Nanobody mutations against a DUF4440 domain-containing protein

The nanobody covers a surface of strands, helices and adjoining loops on a DUF4440 domain-containing protein from Hyphomicrobiales, where aromatic and aliphatic side chains lie among charged ones. All structures here are modelled, and all effects on binding are predicted from those models rather than measured.

Target sequence: MKGRALATLLMGSWALTGSPAIADTTAEKAIRDALTRWTADFNARDASRICDLFAPDLRYDFRGQPERDFNAMCSGLKQALADRSKTLSYAFDIKEIIVSGDMAIVRLVWTSKLSRSDSGQVIETKEPGLDVFRRQPDGMWRISRYMAYEAP

Starting binder: DVQLVESGGGLVQPGGSLRLSCAASGRPLSYFINGWFRQAPGKEREFVVAIFKNGDAYDAVSLEGRFTISRDNAKNTVYLQINSLRPEDTAVYYCASRYGAKFFLSFGANNFAYWGQGTLVTVSS

Backbone model:
């Protein structure tokens, strides 16, 4: 019976501390700020902090590609910013943020714009997706899991 | 789960033109970003041109607009029109397909999931 009482108290403590609007608002703001800062940095072609949105334990999946990790993401982003033959820019539209303790789920749509350096042509794509954020030991929220697809 | 087969390669004269075909089976090409790559002897595979799901095309700036991609959805086929051919265009040409992804809008070969076996284009010197 002692183990049941301890488990009940622990579950009760989590229920008592769960989801006050103020705590969820603080985490939601931090996540929105992280996405906004990353997007501004990318669109300004500032590579100095471009990998900081992602956790060191990042794993992500995309249809038709093998599972990839932090190193693949960071390397790919730096390559994209170094390519002077084209300009990529991003915007996002958050559909919802669901916060549970040190984890949050973000459902969003990313819009990318690709333009050629020698023309005014712009190619726009939309990518609905889902990001799992985790609060890190330094207090920052970073993406630890990610899945997305290109809208029709 | 899409199979790609290139055809139309061969020997051509400088200044000539050539049309390559990439026939697909298994899935409609309209589900993909479709592209052409090439690999010259002793060089790395390089991006040539891609066509997006909506029909918009994007080509490598270094190719000076000589390479045009098109897609025929009814035939499930992608084409590469090569104009004003030069000896440096000699390469094996590959058709490739990928799904779209936000963080992989670069046209590196490692971002393409499906590949044909290639067709050789030789431009006489």

Numbering is sequential along each chain, not by an antibody scheme. Each mutant is made from the parent, the best binder so far.

Mutant 1. Tyr99→Gln, Lys102→Trp, Phe104→Trp and Leu105→Tyr all fall in CDR3. Tyr99 lies on the target's Phe62–Gly64 loop, Lys102 meets target Trp110 and Glu127, Leu105 touches target Leu88, and Phe104 has no steady partner. Per the prediction, the set appears to compromise binding. The mutant cannot be placed reliably on the target, so contacts offer no explanation.

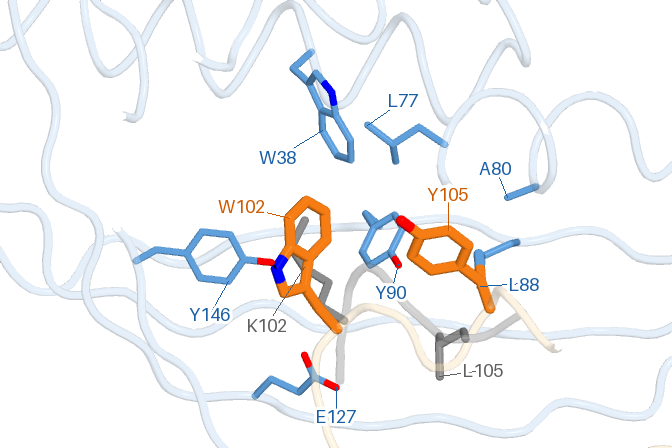
Binder Lys102→Trp and Leu105→Tyr, old side chains gray and new ones orange, with target Trp38, Leu88, Tyr90 and Glu127 in blue. Dashes in these pictures mark polar contacts in a single prediction; the discussion ignores those that don't recur across predictions.

Mutant 2. Pro28→Ser, Ala57→Thr, Gly100→Phe and Lys102→Gln span all three CDRs. Pro28 makes no lasting contact, while the backbones of Ala57, Gly100 and Lys102 hydrogen-bond to target Gln121, Glu150 and Glu127, respectively. Predicted affinity stands about level with the parent's. Phe100 rests on target Thr125, Glu127 and Glu150, and Gln102 adds target Tyr146 and Ala148. Losing the backbone bond at position 100 may offset the extra packing.

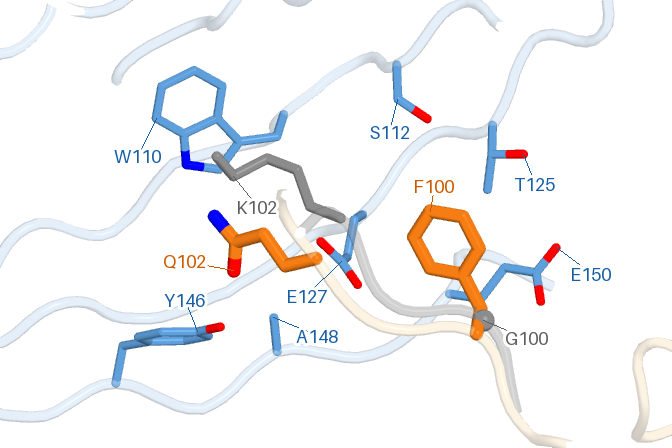
Binder Lys102→Gln and Gly100→Phe with target Trp110, Thr125, Glu127, Tyr146 and Glu150.

Mutant 3. Asn111→Asp alters a CDR3 residue that hydrogen-bonds to target Arg68 and, through backbone, to target Gln65. The variant brings no predicted gain or loss. Asp111 only grazes Gln65, and the bond from binder Lys102 to target Glu127 also disappears. The contacts do not explain why these losses cost so little.

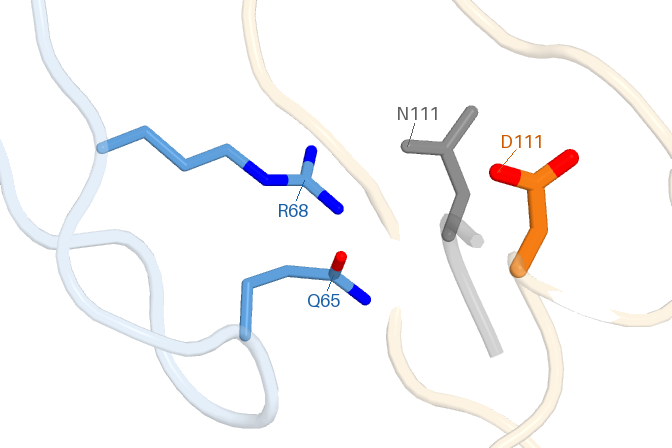
Binder Asn111→Asp beside target Gln65 and Arg68.

Mutant 4. Leu105→Phe enlarges a CDR3 side chain that touches target Leu88. Assessed computationally, the binder performs like the parent. The ring keeps Leu88 and reaches the target's helical Gly76, Leu77 and Ala80, suggesting that this patch has room for bulk but does not reward it.

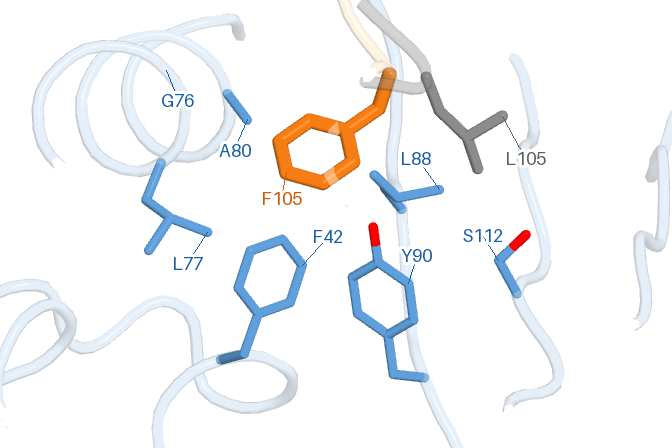
Binder Leu105→Phe among target Gly76, Leu77, Ala80 and Leu88.

Mutant 5. Tyr114→Trp changes the end of CDR3, where the tyrosine skims target Gly64. In the model, the mutation appears neutral. Tryptophan lies more fully against Gly64, but a loop glycine probably offers little surface to bury.

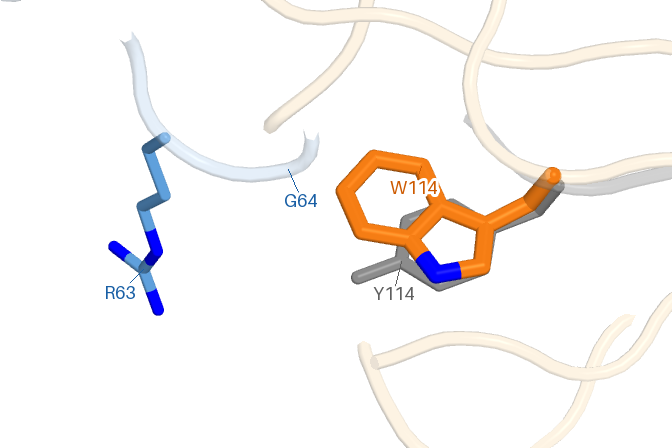
Binder Tyr114→Trp near target Arg63 and Gly64.

Mutant 6. Ala57→Gln and Asp59→Glu in CDR2 accompany Tyr99→Phe and Phe104→Met in CDR3. Ala57 and Tyr99 hydrogen-bond to target Gln121 and Arg63, Asp59 pairs with target Arg116, and Phe104 lacks a stable contact. Computed affinity stays close to the parent's. Both hydrogen bonds go, but Glu59 keeps the salt bridge, Phe99 remains against target Arg63 and Gly64, and Met104 brushes target Leu88, Tyr90 and Glu127. The hydroxyl of binder Tyr99 seems dispensable in this combination.

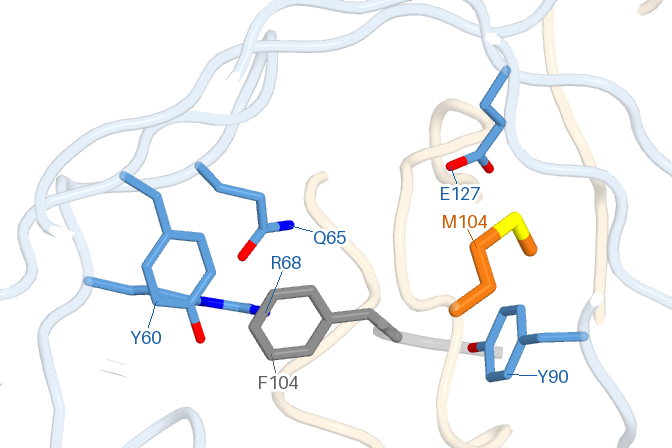
Binder Phe104→Met with target Tyr60, Gln65, Arg68, Tyr90 and Glu127.

Mutant 7. Ile33→Val in CDR1 joins Tyr99→Asp, Ala101→Asn and Ala113→Pro in CDR3. Ile33 has no regular target partner, while the others all touch the target's Phe62–Gly64 loop. This variant is dropped, as it is predicted to bind worse. No dependable pose emerges. As in mutant 1, binder position 99 loses its ring, a plausible cause that neither mutant isolates.

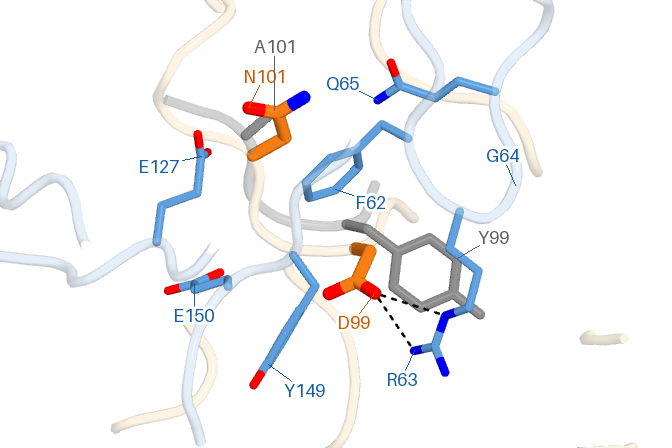
Binder Tyr99→Asp and Ala101→Asn with target Phe62, Arg63, Gly64 and Glu127.

Mutant 8. Lys53→Arg replaces a CDR2 lysine salt-bridged to target Glu150. On assessment, the binder is predicted to outperform the parent, and it becomes the new parent. Arg53 still lies against Glu150 but trades the salt bridge for a hydrogen bond to its backbone, and binder Leu105 gains target Leu77. The longer, branched guanidinium side chain may reach that backbone more readily.

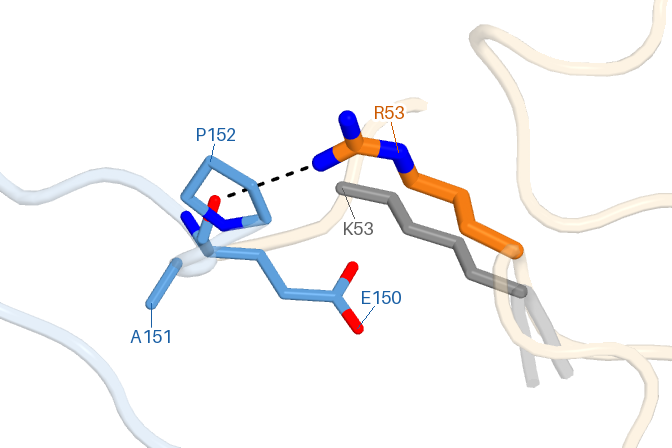
Binder Lys53→Arg beside target Glu150, Ala151 and Pro152.

Mutant 9. Phe104→Ile removes a CDR3 ring that, in this parent, lightly touches target Leu88, Tyr90 and Glu127. Per the calculation, the mutation appears neutral, and it is not retained. Ile104 settles against target Phe62, Gln65 and Arg68, while binder Leu105 exchanges target Gly76 for Phe42 and Leu88. The loop seems to find a different but comparable fit.

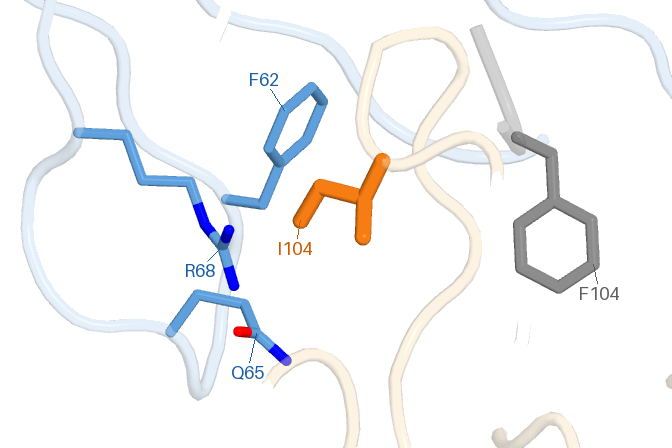
Binder Phe104→Ile, with the old binder laid onto the new pose, near target Phe62, Gln65 and Arg68.

Mutant 10. Tyr58→Asp in CDR2 comes with Lys102→Pro, Leu105→Pro and Asn111→Asp. Tyr58 covers target Lys86, Leu114, Arg116 and Ile123, and Lys102 bonds to target Glu127 and Asp131. Leu105 meets the target helix around Leu77, and Asn111 bonds to target Gln65 and Arg68. Expected affinity falls below the parent's. Asp58 forms salt bridges with target Lys86 and Arg116, as Asp111 does with target Arg68, but position 58 loses its hydrophobic partners. Pro102, lacking an amide hydrogen, gives up the Glu127 bond, and Pro105 leaves the helix. The new charge pairs probably cannot repay these combined losses.

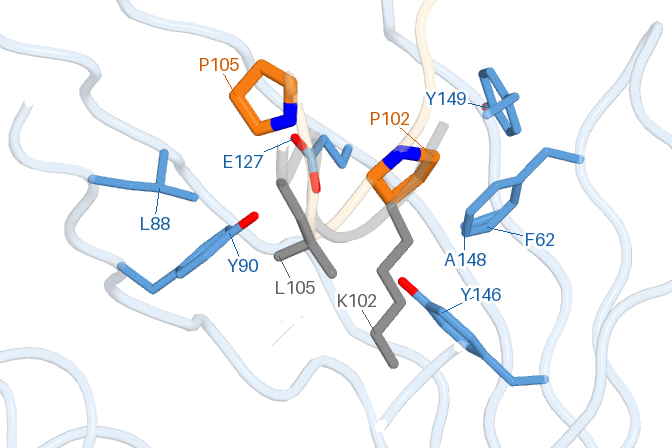
Binder Lys102→Pro and Leu105→Pro with target Phe62, Leu88, Glu127 and Tyr146.

Mutant 11. Gly100→Glu, Ala101→Leu, Lys102→Ala and Ala113→Pro rework CDR3. Gly100 grazes target Glu127 and Glu150, Ala101 touches target Phe62, Lys102 reaches target Trp110, Asp131 and Tyr146, and Ala113 sits on target Gly64. The variant is a keeper, predicted to bind better, and takes over as parent. Glu100 meets target Thr125, and Leu101 spreads across target Phe62, Glu127, Tyr149 and Glu150. Ala102 makes backbone bonds to target Tyr90 and Glu127, Pro113 adds target Gln65, and binder Phe104 shifts onto target Tyr60 and Phe62. Redistributing bulk may seat the loop better, though no single mutation can be credited.

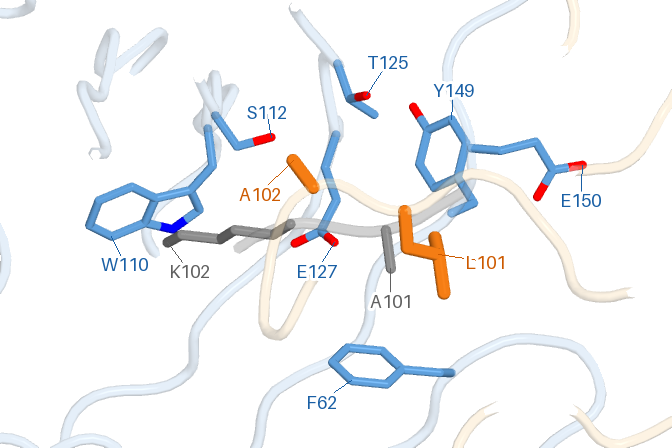
Binder Lys102→Ala and Ala101→Leu, with the old binder laid onto the new pose, among target Phe62, Trp110, Glu127 and Tyr149.

Mutant 12. Phe104→Ile now replaces a ring lying against target Tyr60, Phe62 and Met73. Assessed in the model, the binder far outperforms the parent and succeeds it. Ile104 contacts target Phe62 and Gln65, binder Phe103 gains target Glu127 but loses Phe54, and binder Leu105 gains target Gly76 and Leu77. The same mutation is neutral in mutant 9, so its benefit apparently depends on the reworked CDR3, where a smaller side chain may let its neighbors settle.

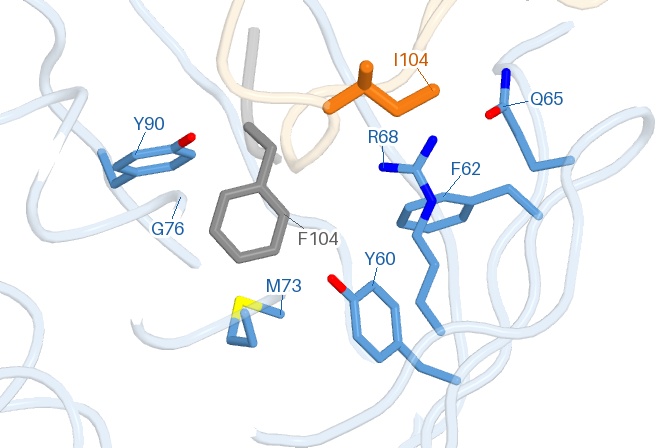
Binder Phe104→Ile with target Tyr60, Phe62, Gln65 and Met73.

Mutant 13. Ala57→Thr, Tyr58→Asp, Leu105→Val and Asn110→Glu alter CDR2 and CDR3. Ala57 and Asn110 make only glancing contacts, Tyr58 covers the patch around target Leu114, and Leu105 touches target Gly76 and Leu77. By prediction, the set appears to weaken binding. Asp58 again pairs with target Lys86 and Arg116 while leaving Leu114 and Ile123, and Val105 trades the helix for target Leu88. Thr57 gains a backbone bond to target Gln121, but binder Phe107 loses target Leu114. Reduced hydrophobic packing is the likely cost.

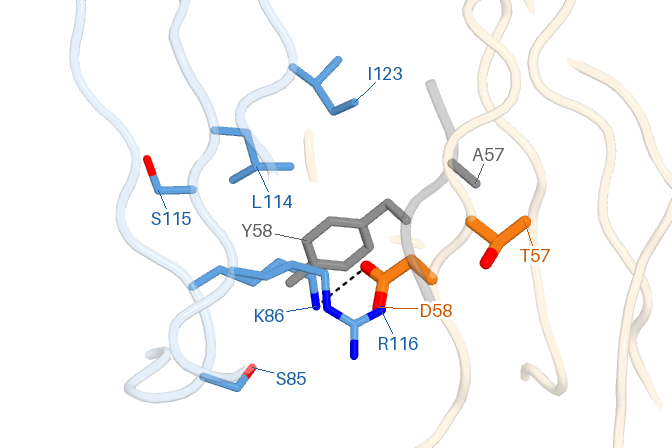
Binder Tyr58→Asp and Ala57→Thr with target Lys86, Leu114, Arg116 and Ile123.

Mutant 14. Arg27→Trp in CDR1 accompanies Phe103→Met, Asn110→Tyr and Asn111→Gln in CDR3. Arg27 sits near the like-charged target Arg63, and Phe103 nestles among target Trp38, Tyr90, Trp110 and Tyr146. Asn110 skims target Gln65 and Arg68, to which Asn111 hydrogen-bonds. Predicted affinity stands far below the parent's. With no trustworthy pose, the cause is uncertain, although removing the ring from that aromatic pocket is a reasonable suspect.

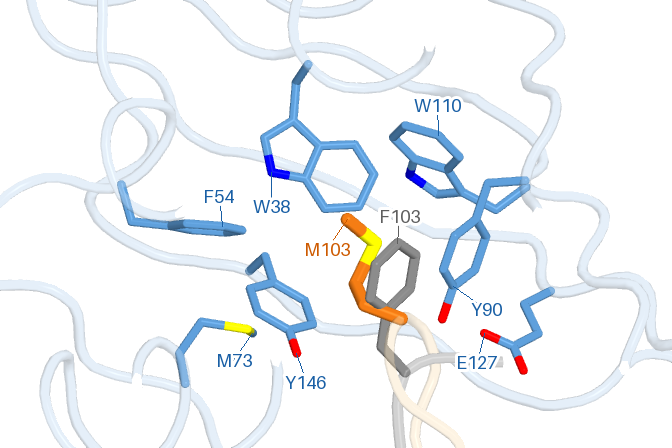
Binder Phe103→Met among target Trp38, Tyr90, Trp110 and Tyr146.

Mutant 15. Leu105→Met lengthens the CDR3 side chain resting on target Gly76 and Leu77. The variant shows no computed gain or loss and is set aside. Met105 adds target Ala80 and Leu88, but as with phenylalanine, wider coverage seems to offer nothing over leucine.

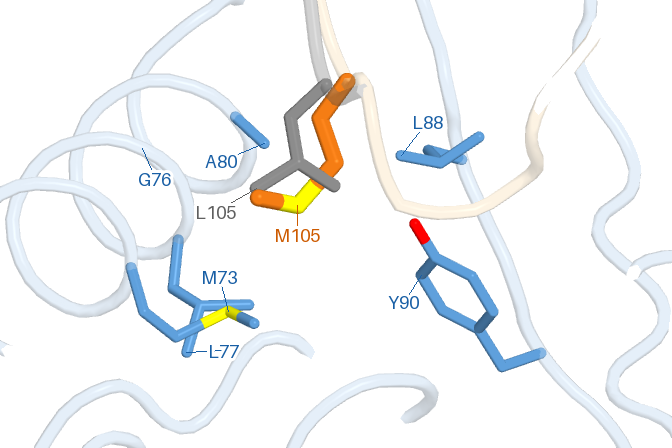
Binder Leu105→Met with target Gly76, Leu77, Ala80 and Leu88.

The best design is mutant 12, which carries Lys53→Arg, Gly100→Glu, Ala101→Leu, Lys102→Ala, Phe104→Ile and Ala113→Pro. Its interface is modelled with confidence, and it is predicted to bind far better than the starting binder.

Final sequence: DVQLVESGGGLVQPGGSLRLSCAASGRPLSYFINGWFRQAPGKEREFVVAIFRNGDAYDAVSLEGRFTISRDNAKNTVYLQINSLRPEDTAVYYCASRYELAFILSFGANNFPYWGQGTLVTVSS

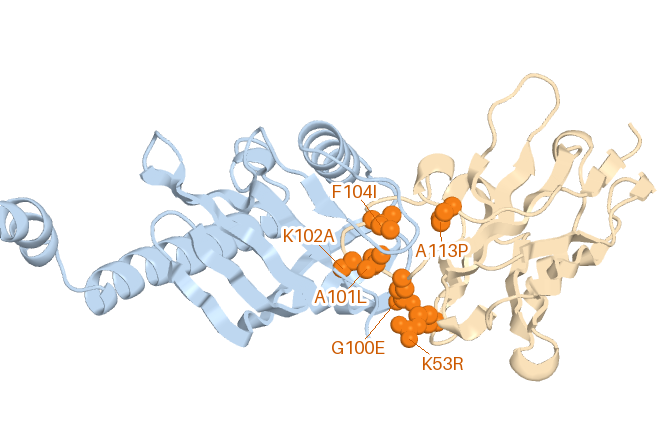
The whole final complex, with the target pale blue, the binder pale orange and side chains that differ from the start as orange spheres.

Against this target, the predictions favor a closely fitted, largely hydrophobic CDR3. Binder Phe103 occupies the aromatic pocket, while Leu101 and Ile104 both meet target Phe62. Small Ala102 supplies backbone bonds to target Tyr90 and Glu127, and Glu100 hydrogen-bonds to target Thr125. Ile104 helps only once the set of Glu100, Leu101, Ala102 and Pro113 is in place. Binder position 99 seems to need an aromatic ring, and position 105 a hydrophobic side chain of at least leucine's size.

In CDR2, they favor Arg53, which ends up bonded to the backbone of target Ala151, Tyr58 over target Leu114 and Ile123, and an acidic residue at 59 facing target Arg116. They argue against removing the binder's rings at 58, 99 or 103, shortening 105, or placing proline at 102, though each warning rests on combined mutations. Extra contacts alone do not ensure better predicted binding, and new salt bridges appear a poor exchange for hydrophobic packing.